# Changes to a minibinder against a Bacteroidales PcfJ domain-containing protein

## The site

This site posed a mixed chemical problem: nonpolar helical side chains lay beside a cluster of acids and a loop with exposed backbone. A binder had to cover the first while finding polar partners for the others. The target was a PcfJ domain-containing protein from Bacteroidales, possibly a single domain of it, and the binder had 63 residues. All structures and binding outcomes were computational estimates, and none was measured.

Target: MDKYWTYIKICLRHDYVIHDADLWLDYVDMLIENKLDARNPHYLCPLNVEEAHNWVMGKCKKKYSEKDEKDYIAAKSRFFNLSFADGNIMVRVLESLSDFYKEGKLLHHCVFSNAYYKREDSLIMSAMVDGRRMETVEFSLSRMEVCQCRGKSNQLSAYHDRILNLVRDNIVDTN

Starting binder: MAFRDMTKEEKREAFREFLDALAEYAEKRGGSSDRVAFSEEELLKIFKKTRFYEFYELYIKRR

Here is the predicted structure of the unmutated complex.
């Protein structure tokens, strides 16, 4: 059986109702990855899943070398001021390797695990809708075009076309 | 399609659907509650509406 069923049974036993399934599933994944006791109802059944999720996200540490962090900042910090907004959508450059880790973790894709931060020609941006990560944008600096724009599990979100247009319309206007 | 034949991502989506169905049912019972004790009959209805009917057999029969 899949790992989530064990934890769901514990929730049912404790009468705990999961109101935001995506957030809770991500939270449980992070509990396990950070070697926290996910079978303990104190962790598994938080009063506020959003606060618990943010807490465990802050425990992300030493998933990458200090050298890799310095190399990324040296290569891409000149772009860290870039941000684009359109209504409830904001697109910004990922500014740290912990930010890459969170992006890949929450969107279930390989932007961190396949070390996209090492791609010299790629500017990696996070598209957020109402403060939540929605799609990740890979932009080619040499070609000045979007290479990929993918959401959760490499699927396109309902905001895909708006995100693409926001990036395309604004990134050309930068230096 | 049997649950064991699903990819990792398909399995996660199936769990999400099940959890959403549980939350929806809990909200209909009398508003938003963080704690709801589901009966076996209620759980059966929810399992039958999702891709998780195979899990109902494992959950109920195995206790």
């Amino acid at each position: 059986m899949d790992k989530y069923w064990t934890y769901i049974k514990i929730c049912l036993r404790h009468d705990y109702v999961i109101h935001d399934a995506d957030l809770w599933l991500d939270y449980v994944d992070m509990l396990i990855e950070n070697k926290l006791d996910a079978r303990n109802p104190h962790y598994l059944c938080p009063l506020n899943v959003e606060e618990a999720h943010n807490w465990v996200m802050g425990k992300c540490k030493k998933k990458y070398s200090e050298k890799d962090e310095k190399d990324y900042i040296a290569a891409k910090s000149r772009f860290f001021n870039l941000s684009f907004a359109d209504g409830n959508i904001m697109v910004r450059v990922l500014e740290s390797l912990s930010d890459f880790y969170k992006e890949g973790k929450l969107l279930h894709h390989c932007v961190f695990s396949n070390a996209y931060y090492k791609r010299e020609d790629s500017l990696i941006m996070s598209a957020m809708v109402d403060g939540r990560r929605m799609e990740t944008v890979e932009f080619s600096l040499s070609r000045m075009e979007v290479c990929q724009c993918r959401g959760k599990s490499n699927q396109l979100s309902a905001y895909h076309d708006r995100i693409l247009n926001l990036v395309r319309d604004n990134i050309v206007d930068t230096n | 399609m049997a649950f064991r034949d699903m990819t990792k991502e398909e399995k996660r989506e199936a769990f999400r659907e099940f959890l959403d169905a549980l939350a929806e049912y809990a909200e209909k019972r009398g508003g938003s509650s963080d704690r709801v004790a589901f009966s076996e009959e209620e759980l059966l209805k929810i399992f039958k509406k999702t891709r998780f009917y195979e899990f109902y057999e494992l959950y109920i029969k195995r206790r």

In the starting model, binder helix 1 placed F15 and L19 on the nonpolar patch and R12 among the acids. Binder residues 33 to 36 ran along the target loop, while helices 2 and 3 met target W5. Each step made several changes to the parent, the best design so far, and was compared with it.

## The helical face

Step 1 introduced E9->G, E17->K and F55->L, and the target was predicted to find this binder an essentially unchanged partner. Binder positions 9 and 17 made no lasting contact before or after. In helix 3, the smaller L55 lost target M1 but still covered target W5, suggesting that an aromatic ring was dispensable there. The parent was retained.

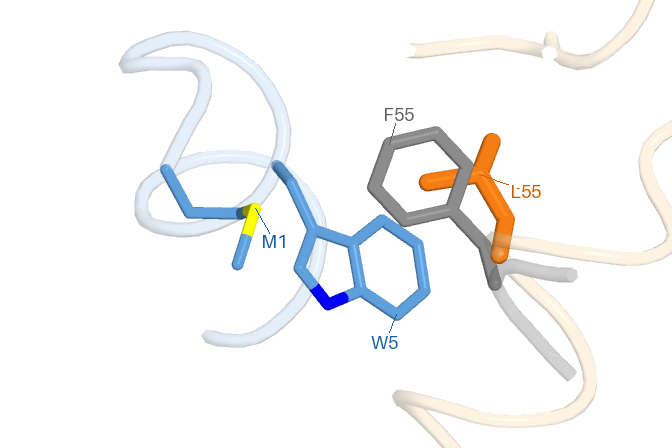
F55->L beside target M1 and W5, with the old side chain gray, the new one orange and target residues blue. The close-ups each come from a single predicted structure, whose polar contacts are dashed; the text goes by what most predictions agree on, which may be fewer bonds.

In step 2, per the model, R12->D, E27->N, A37->N and F55->Y probably impaired recognition severely. No reliable complex emerged, and the parent stayed. Binder R12 had formed salt bridges with target D22, D26 and D29, so an aspartate there would plausibly be repelled, although the other changes may have contributed.

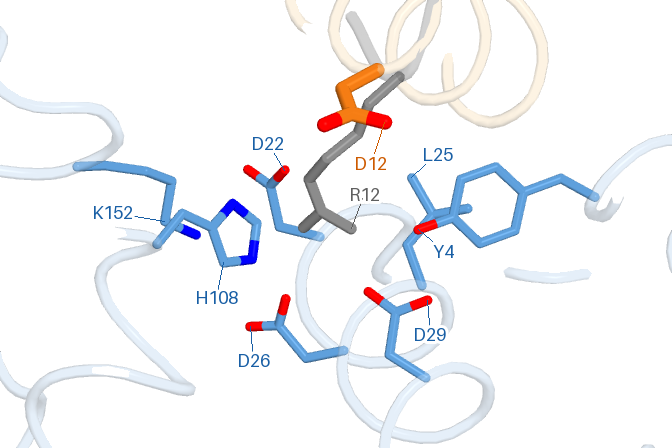
R12->D overlaid on the parent's pose, near target Y4, D22, L25, D26 and D29.

With R12->F, F15->W and R16->Q in step 3, the binder was expected to bind far less tightly. It could not be placed with confidence and was discarded. Helix 1 gave up positive charge facing the target's acids, and tryptophan may have crowded the space that binder F15 had filled against target Y4, W5 and I8.

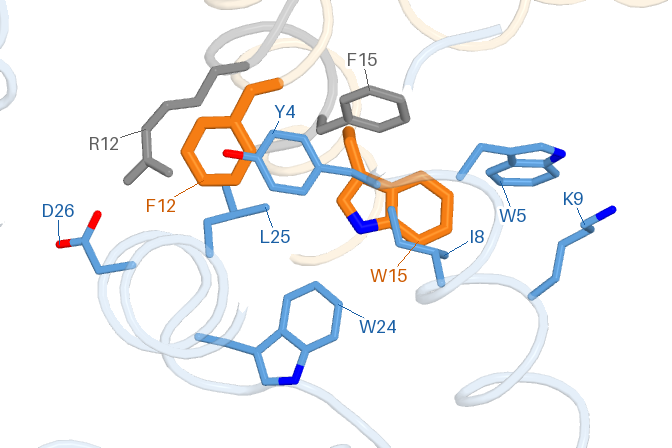
R12->F and F15->W overlaid on the parent's pose, near target Y4, W5, I8, L25 and D26.

Step 4 combined R16->Q, L19->P and E27->R, giving the target a predicted partner that was much looser, with no dependable pose. Binder L19 had nestled among target I8, I18, A21, W24 and L25. Proline offers less nonpolar surface and lacks the backbone NH a helix needs, making it a likely cause. The parent stood.

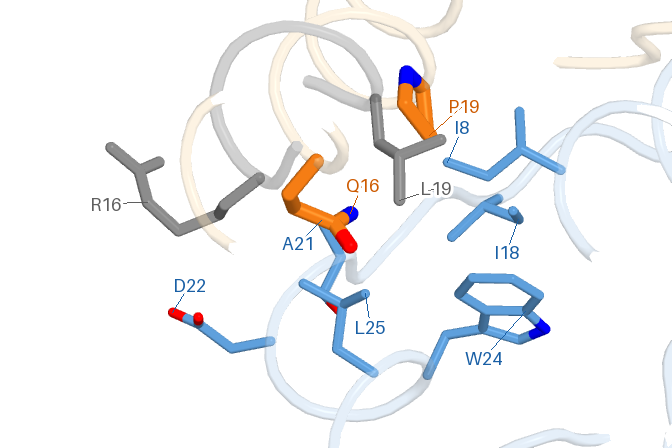
L19->P and R16->Q overlaid on the parent's pose, near target I8, I18, A21, D22, W24 and L25.

## The loop pairing and neighboring helices

Per the model, D34->L, R35->Y and F55->L in step 5 probably damaged recognition badly. The binding mode became uncertain, and the variant was dropped. Binder D34 had paired backbone to backbone with target V17, and binder R35 had hydrogen-bonded to the backbone of target H14. Since L55 was tolerated in step 1, the loop changes were the likelier cause.

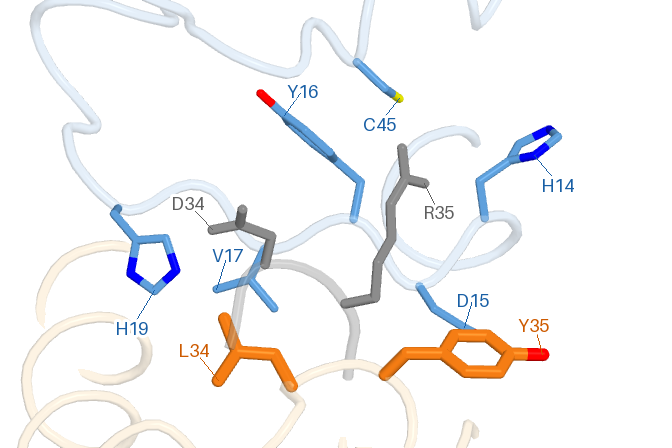
R35->Y and D34->L overlaid on the parent's pose, near target H14, D15, Y16 and V17.

With L19->M, E27->Y and A37->R in step 6, binding was expected to be less tight. Binder M19 touched the same target residues as leucine, and binder R37 gained a salt bridge to target D15. Binder Y27 lost a faint contact with target H19, and binder R12 lost its bond to the backbone of target D22. These mixed shifts did not clearly explain the decline, and the parent was kept.

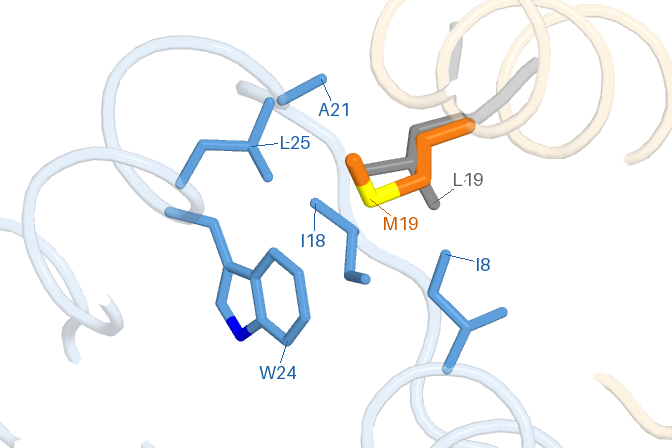
L19->M among target I8, I18, A21, W24 and L25.

Step 7 brought in R12->Q, F15->Y and V36->M, and the target was predicted to find the result a far looser partner. No trustworthy pose was obtained, so the parent remained. Glutamine could not reproduce the salt bridges of binder R12, and tyrosine added a hydroxyl near nonpolar surface. Methionine also replaced the compact, strand-favoring binder V36 beside target V17.

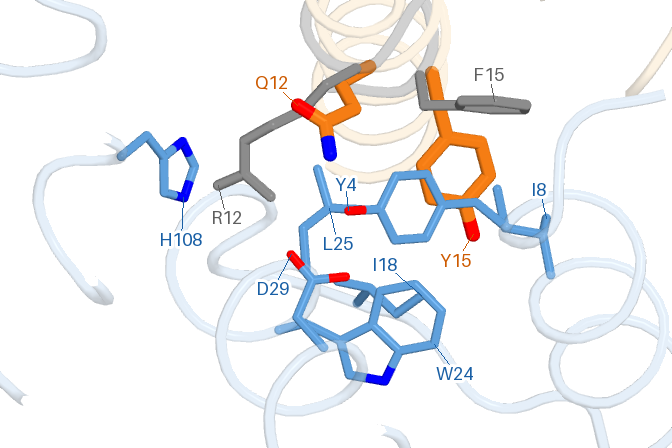
F15->Y and R12->Q overlaid on the parent's pose, near target Y4, I8, W24, L25 and D29.

In step 8, the model indicated that L22->R, S33->A and F55->Y probably impaired recognition. The binder adopted a different pose, in which its Y55 left target M1 and W5 for target A21, L25 and a hydrogen bond to D22. Binder R22 bonded to the backbone of target L12, but binder A33 no longer held target H19. The new contacts apparently did not compensate, and the changes were set aside.

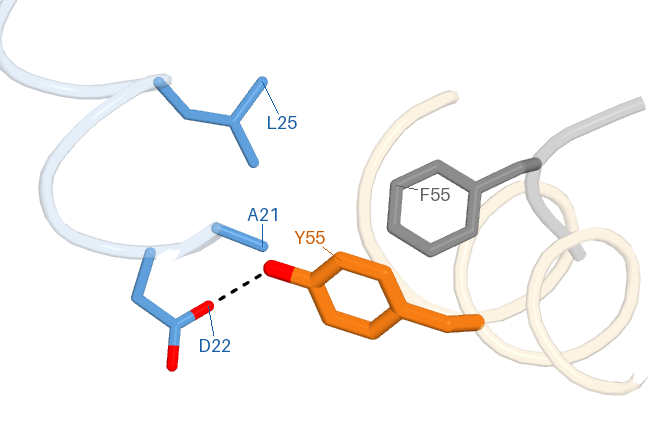
F55->Y near target A21, D22 and L25, with the old binder overlaid on the new pose.

## The rim and the central patch

With A37->K, F55->L and L58->E in step 9, the binder was expected to bind more tightly, and it became the parent. Binder E58 exchanged packing on target M1 for a hydrogen bond to target W5 and a salt bridge with target K9. Binder L55 stayed on target W5, and binder K37 rested against target D15. Given step 1, the gain more likely came from position 37 or 58, both now charged opposite to their target neighbors.

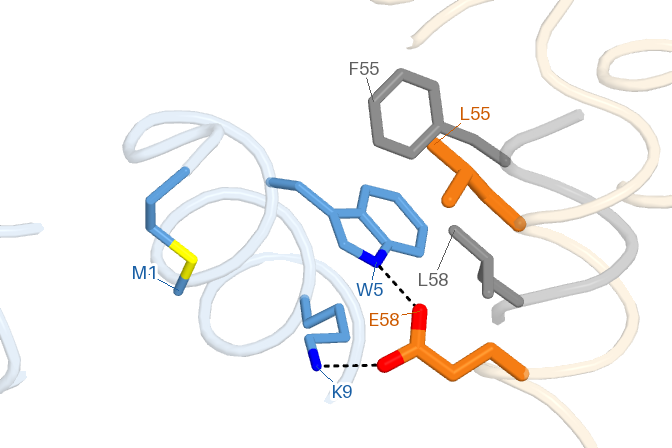
F55->L and L58->E near target M1, W5 and K9.

Step 10 introduced F3->Q, K11->R and L22->M, making the binder a much looser partner in the prediction. Binder Q3 lost the phenylalanine's contact with target D2, although binder R11 formed a salt bridge to that acid. Binder M22 still touched target L12, while binder E27 released target H19 and binder Y59 left target K9. These losses only partly explained so large a decline, and the parent was retained.

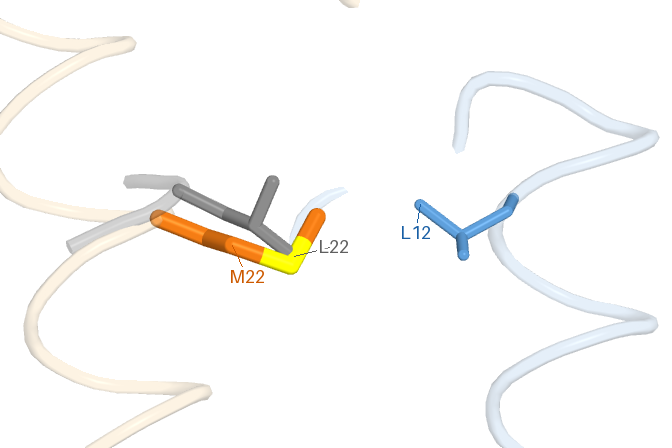
L22->M beside target L12.

Per the model, R12->H, R16->W and V36->N in step 11 probably impaired recognition greatly. The complex was unresolved, and the variant was abandoned. Histidine, shorter and mostly neutral, was a poor substitute for binder R12 among the acids. Binder W16 brought bulk to target A21 and D22, and binder N36 put a polar group against target V17.

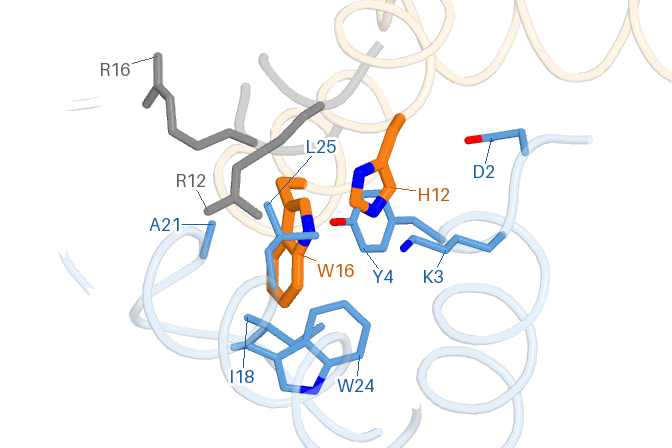
R12->H and R16->W overlaid on the parent's pose, near target Y4, A21, W24 and L25.

With L19->E, V36->L and F38->R in step 12, far weaker binding was expected, and no credible pose was found. Binder E19 would have buried a carboxylate in the nonpolar patch around target I8 and W24, probably at a high cost in lost hydration. The loop changes near target V17 may have added to this. The parent stayed.

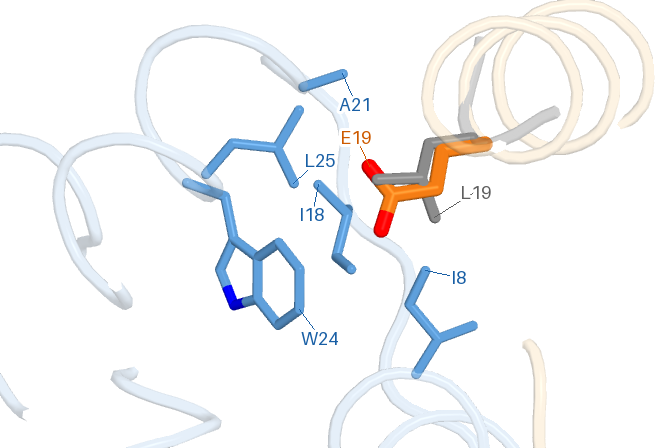
L19->E overlaid on the parent's pose, among target I8, I18, A21, W24 and L25.

## The loop and the helix ends

Step 13 combined A2->E, D34->N and F52->L, and the target was predicted to find this binder a tighter partner. Binder N34 kept the backbone pairing with target V17, and added packing on target Y16 and a hydrogen bond to the backbone of target L47. Unlike aspartate, asparagine can donate a bond to a carbonyl. Binder positions 2 and 52 had no persistent contacts, making N34 the plausible but unproven source. All three changes entered the parent.

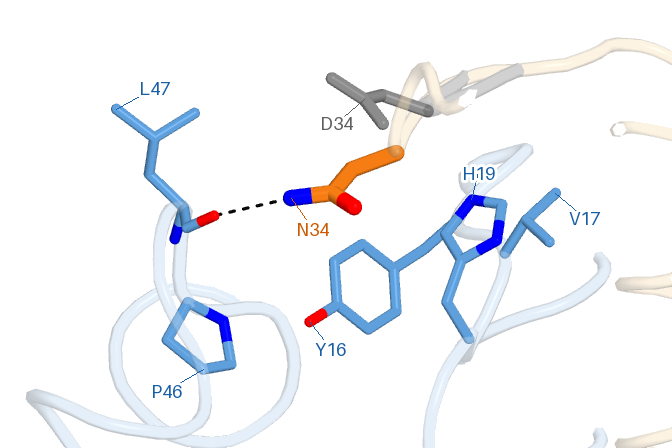
D34->N near target Y16, V17, H19, P46 and L47.

In step 14, per the model, F3->Y, F15->L, E17->Q and R62->E probably enhanced recognition, and the variant became the parent. Binder Y3 added a hydrogen bond to target D2. Binder L15 lost target D2 but kept target Y4, W5 and I8, while binder Q17 stayed clear of the interface. Binder E62 formed a salt bridge with target K9 and a backbone hydrogen bond to target R13. Charge reversal beside these bases may have helped, although no change was isolated.

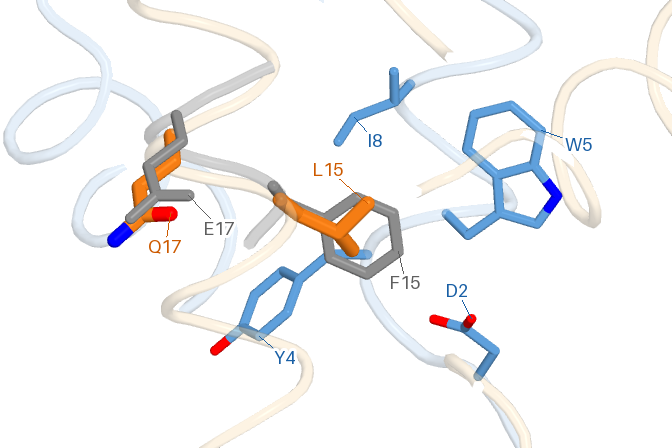
F15->L and E17->Q, with target D2, Y4, W5 and I8.

With L15->F, L22->N, E27->I and R35->Y in step 15, the binder was expected to bind much less tightly. Its placement was unreliable, and the parent stood. Isoleucine could not supply binder E27's hydrogen bond to target H19, and binder R35's bond to target H14 was again at risk. Earlier parents had accommodated F15, so suspicion fell more on the other changes.

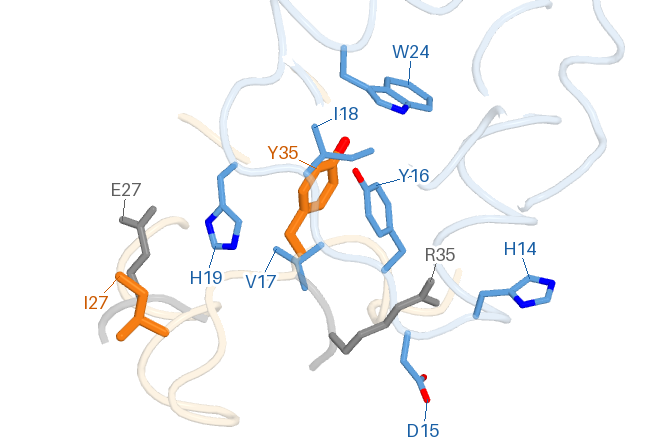
R35->Y and E27->I overlaid on the parent's pose, near target H14, Y16, V17 and H19.

Step 16 introduced A23->Y, N34->L and V36->T, yielding a far looser predicted partner with no well-defined pose. Leucine lacked the amide of binder N34, and threonine added polarity beside target V17. Tyrosine may have been too large where binder A23 had approached target H19. None was carried forward.

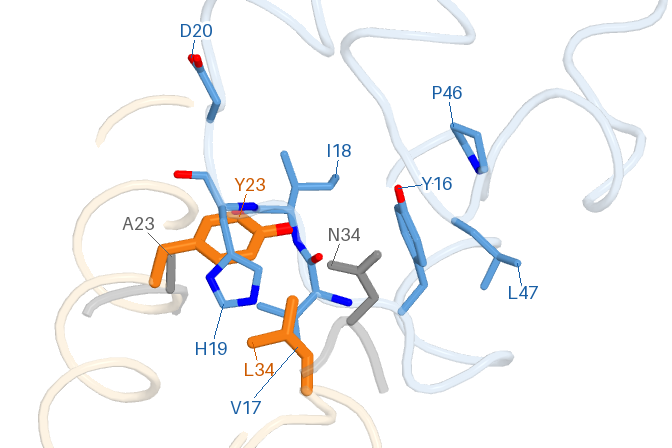
N34->L and A23->Y overlaid on the parent's pose, near target Y16, V17, H19 and L47.

Per the model, L15->A, L19->M, R35->H and L55->Q in step 17 probably weakened recognition sharply. Binder A15 only grazed target Y4 and I8, and binder H35 lost the bond to target H14. Binder M19 still filled its patch, and the more polar binder Q55 still touched target W5. Thinner packing and a looser loop were the likely causes, and the parent was kept.

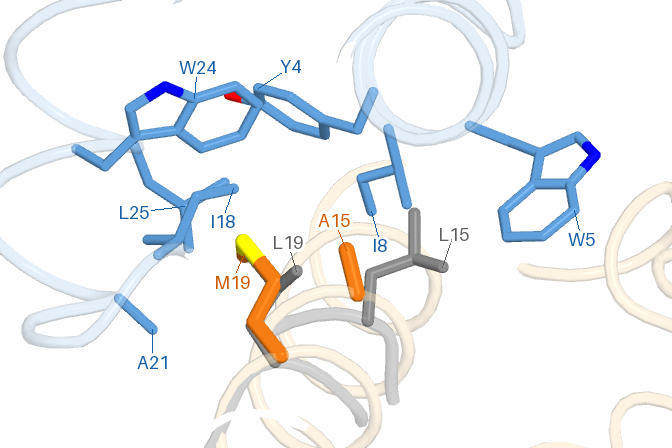
L19->M and L15->A near target Y4, W5, I8, I18, W24 and L25.

## The complete interface

The best design came from step 14 and also carried the changes from steps 9 and 13. It had a confidently modelled interface and was predicted to bind far better than the starting binder.

Final binder: MEYRDMTKEEKREALRQFLDALAEYAEKRGGSSNRVKFSEEELLKIFKKTRLYELYEEYIKER

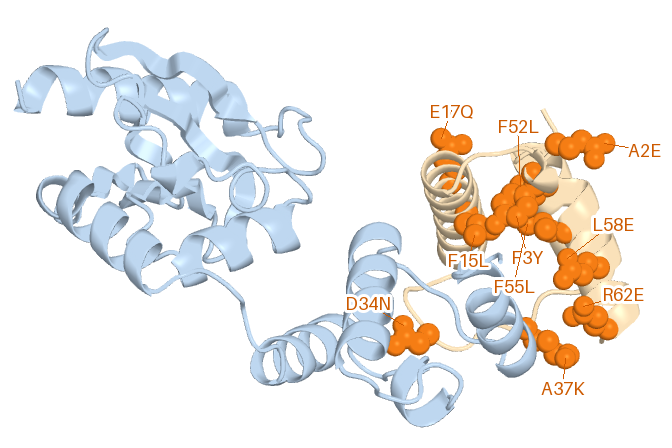
The final complex, with the target pale blue, the binder pale orange and side chains differing from the start as orange spheres.

Because changes came in groups, preferences at single positions remained inferences. The predictions favored nonpolar coverage of the target's helical patch, with leucine at binder 19, leucine or phenylalanine at 15 and 55, and Y59 on target W5, K9 and L12. They favored charges matched to the surface: binder R12 and R16 facing target D22, D26 and D29, binder E58 and E62 facing target K9, and binder K37 beside target D15.

Along the target loop, the favored design paired its backbone through N34 and V36, kept R35 on target H14, and met target H19 with a small A23 and a hydrogen-bonding E27. The predictions argued against replacing binder R12, R35 or V36, putting proline or charge at 19, shrinking 15 to alanine, or placing leucine at 34.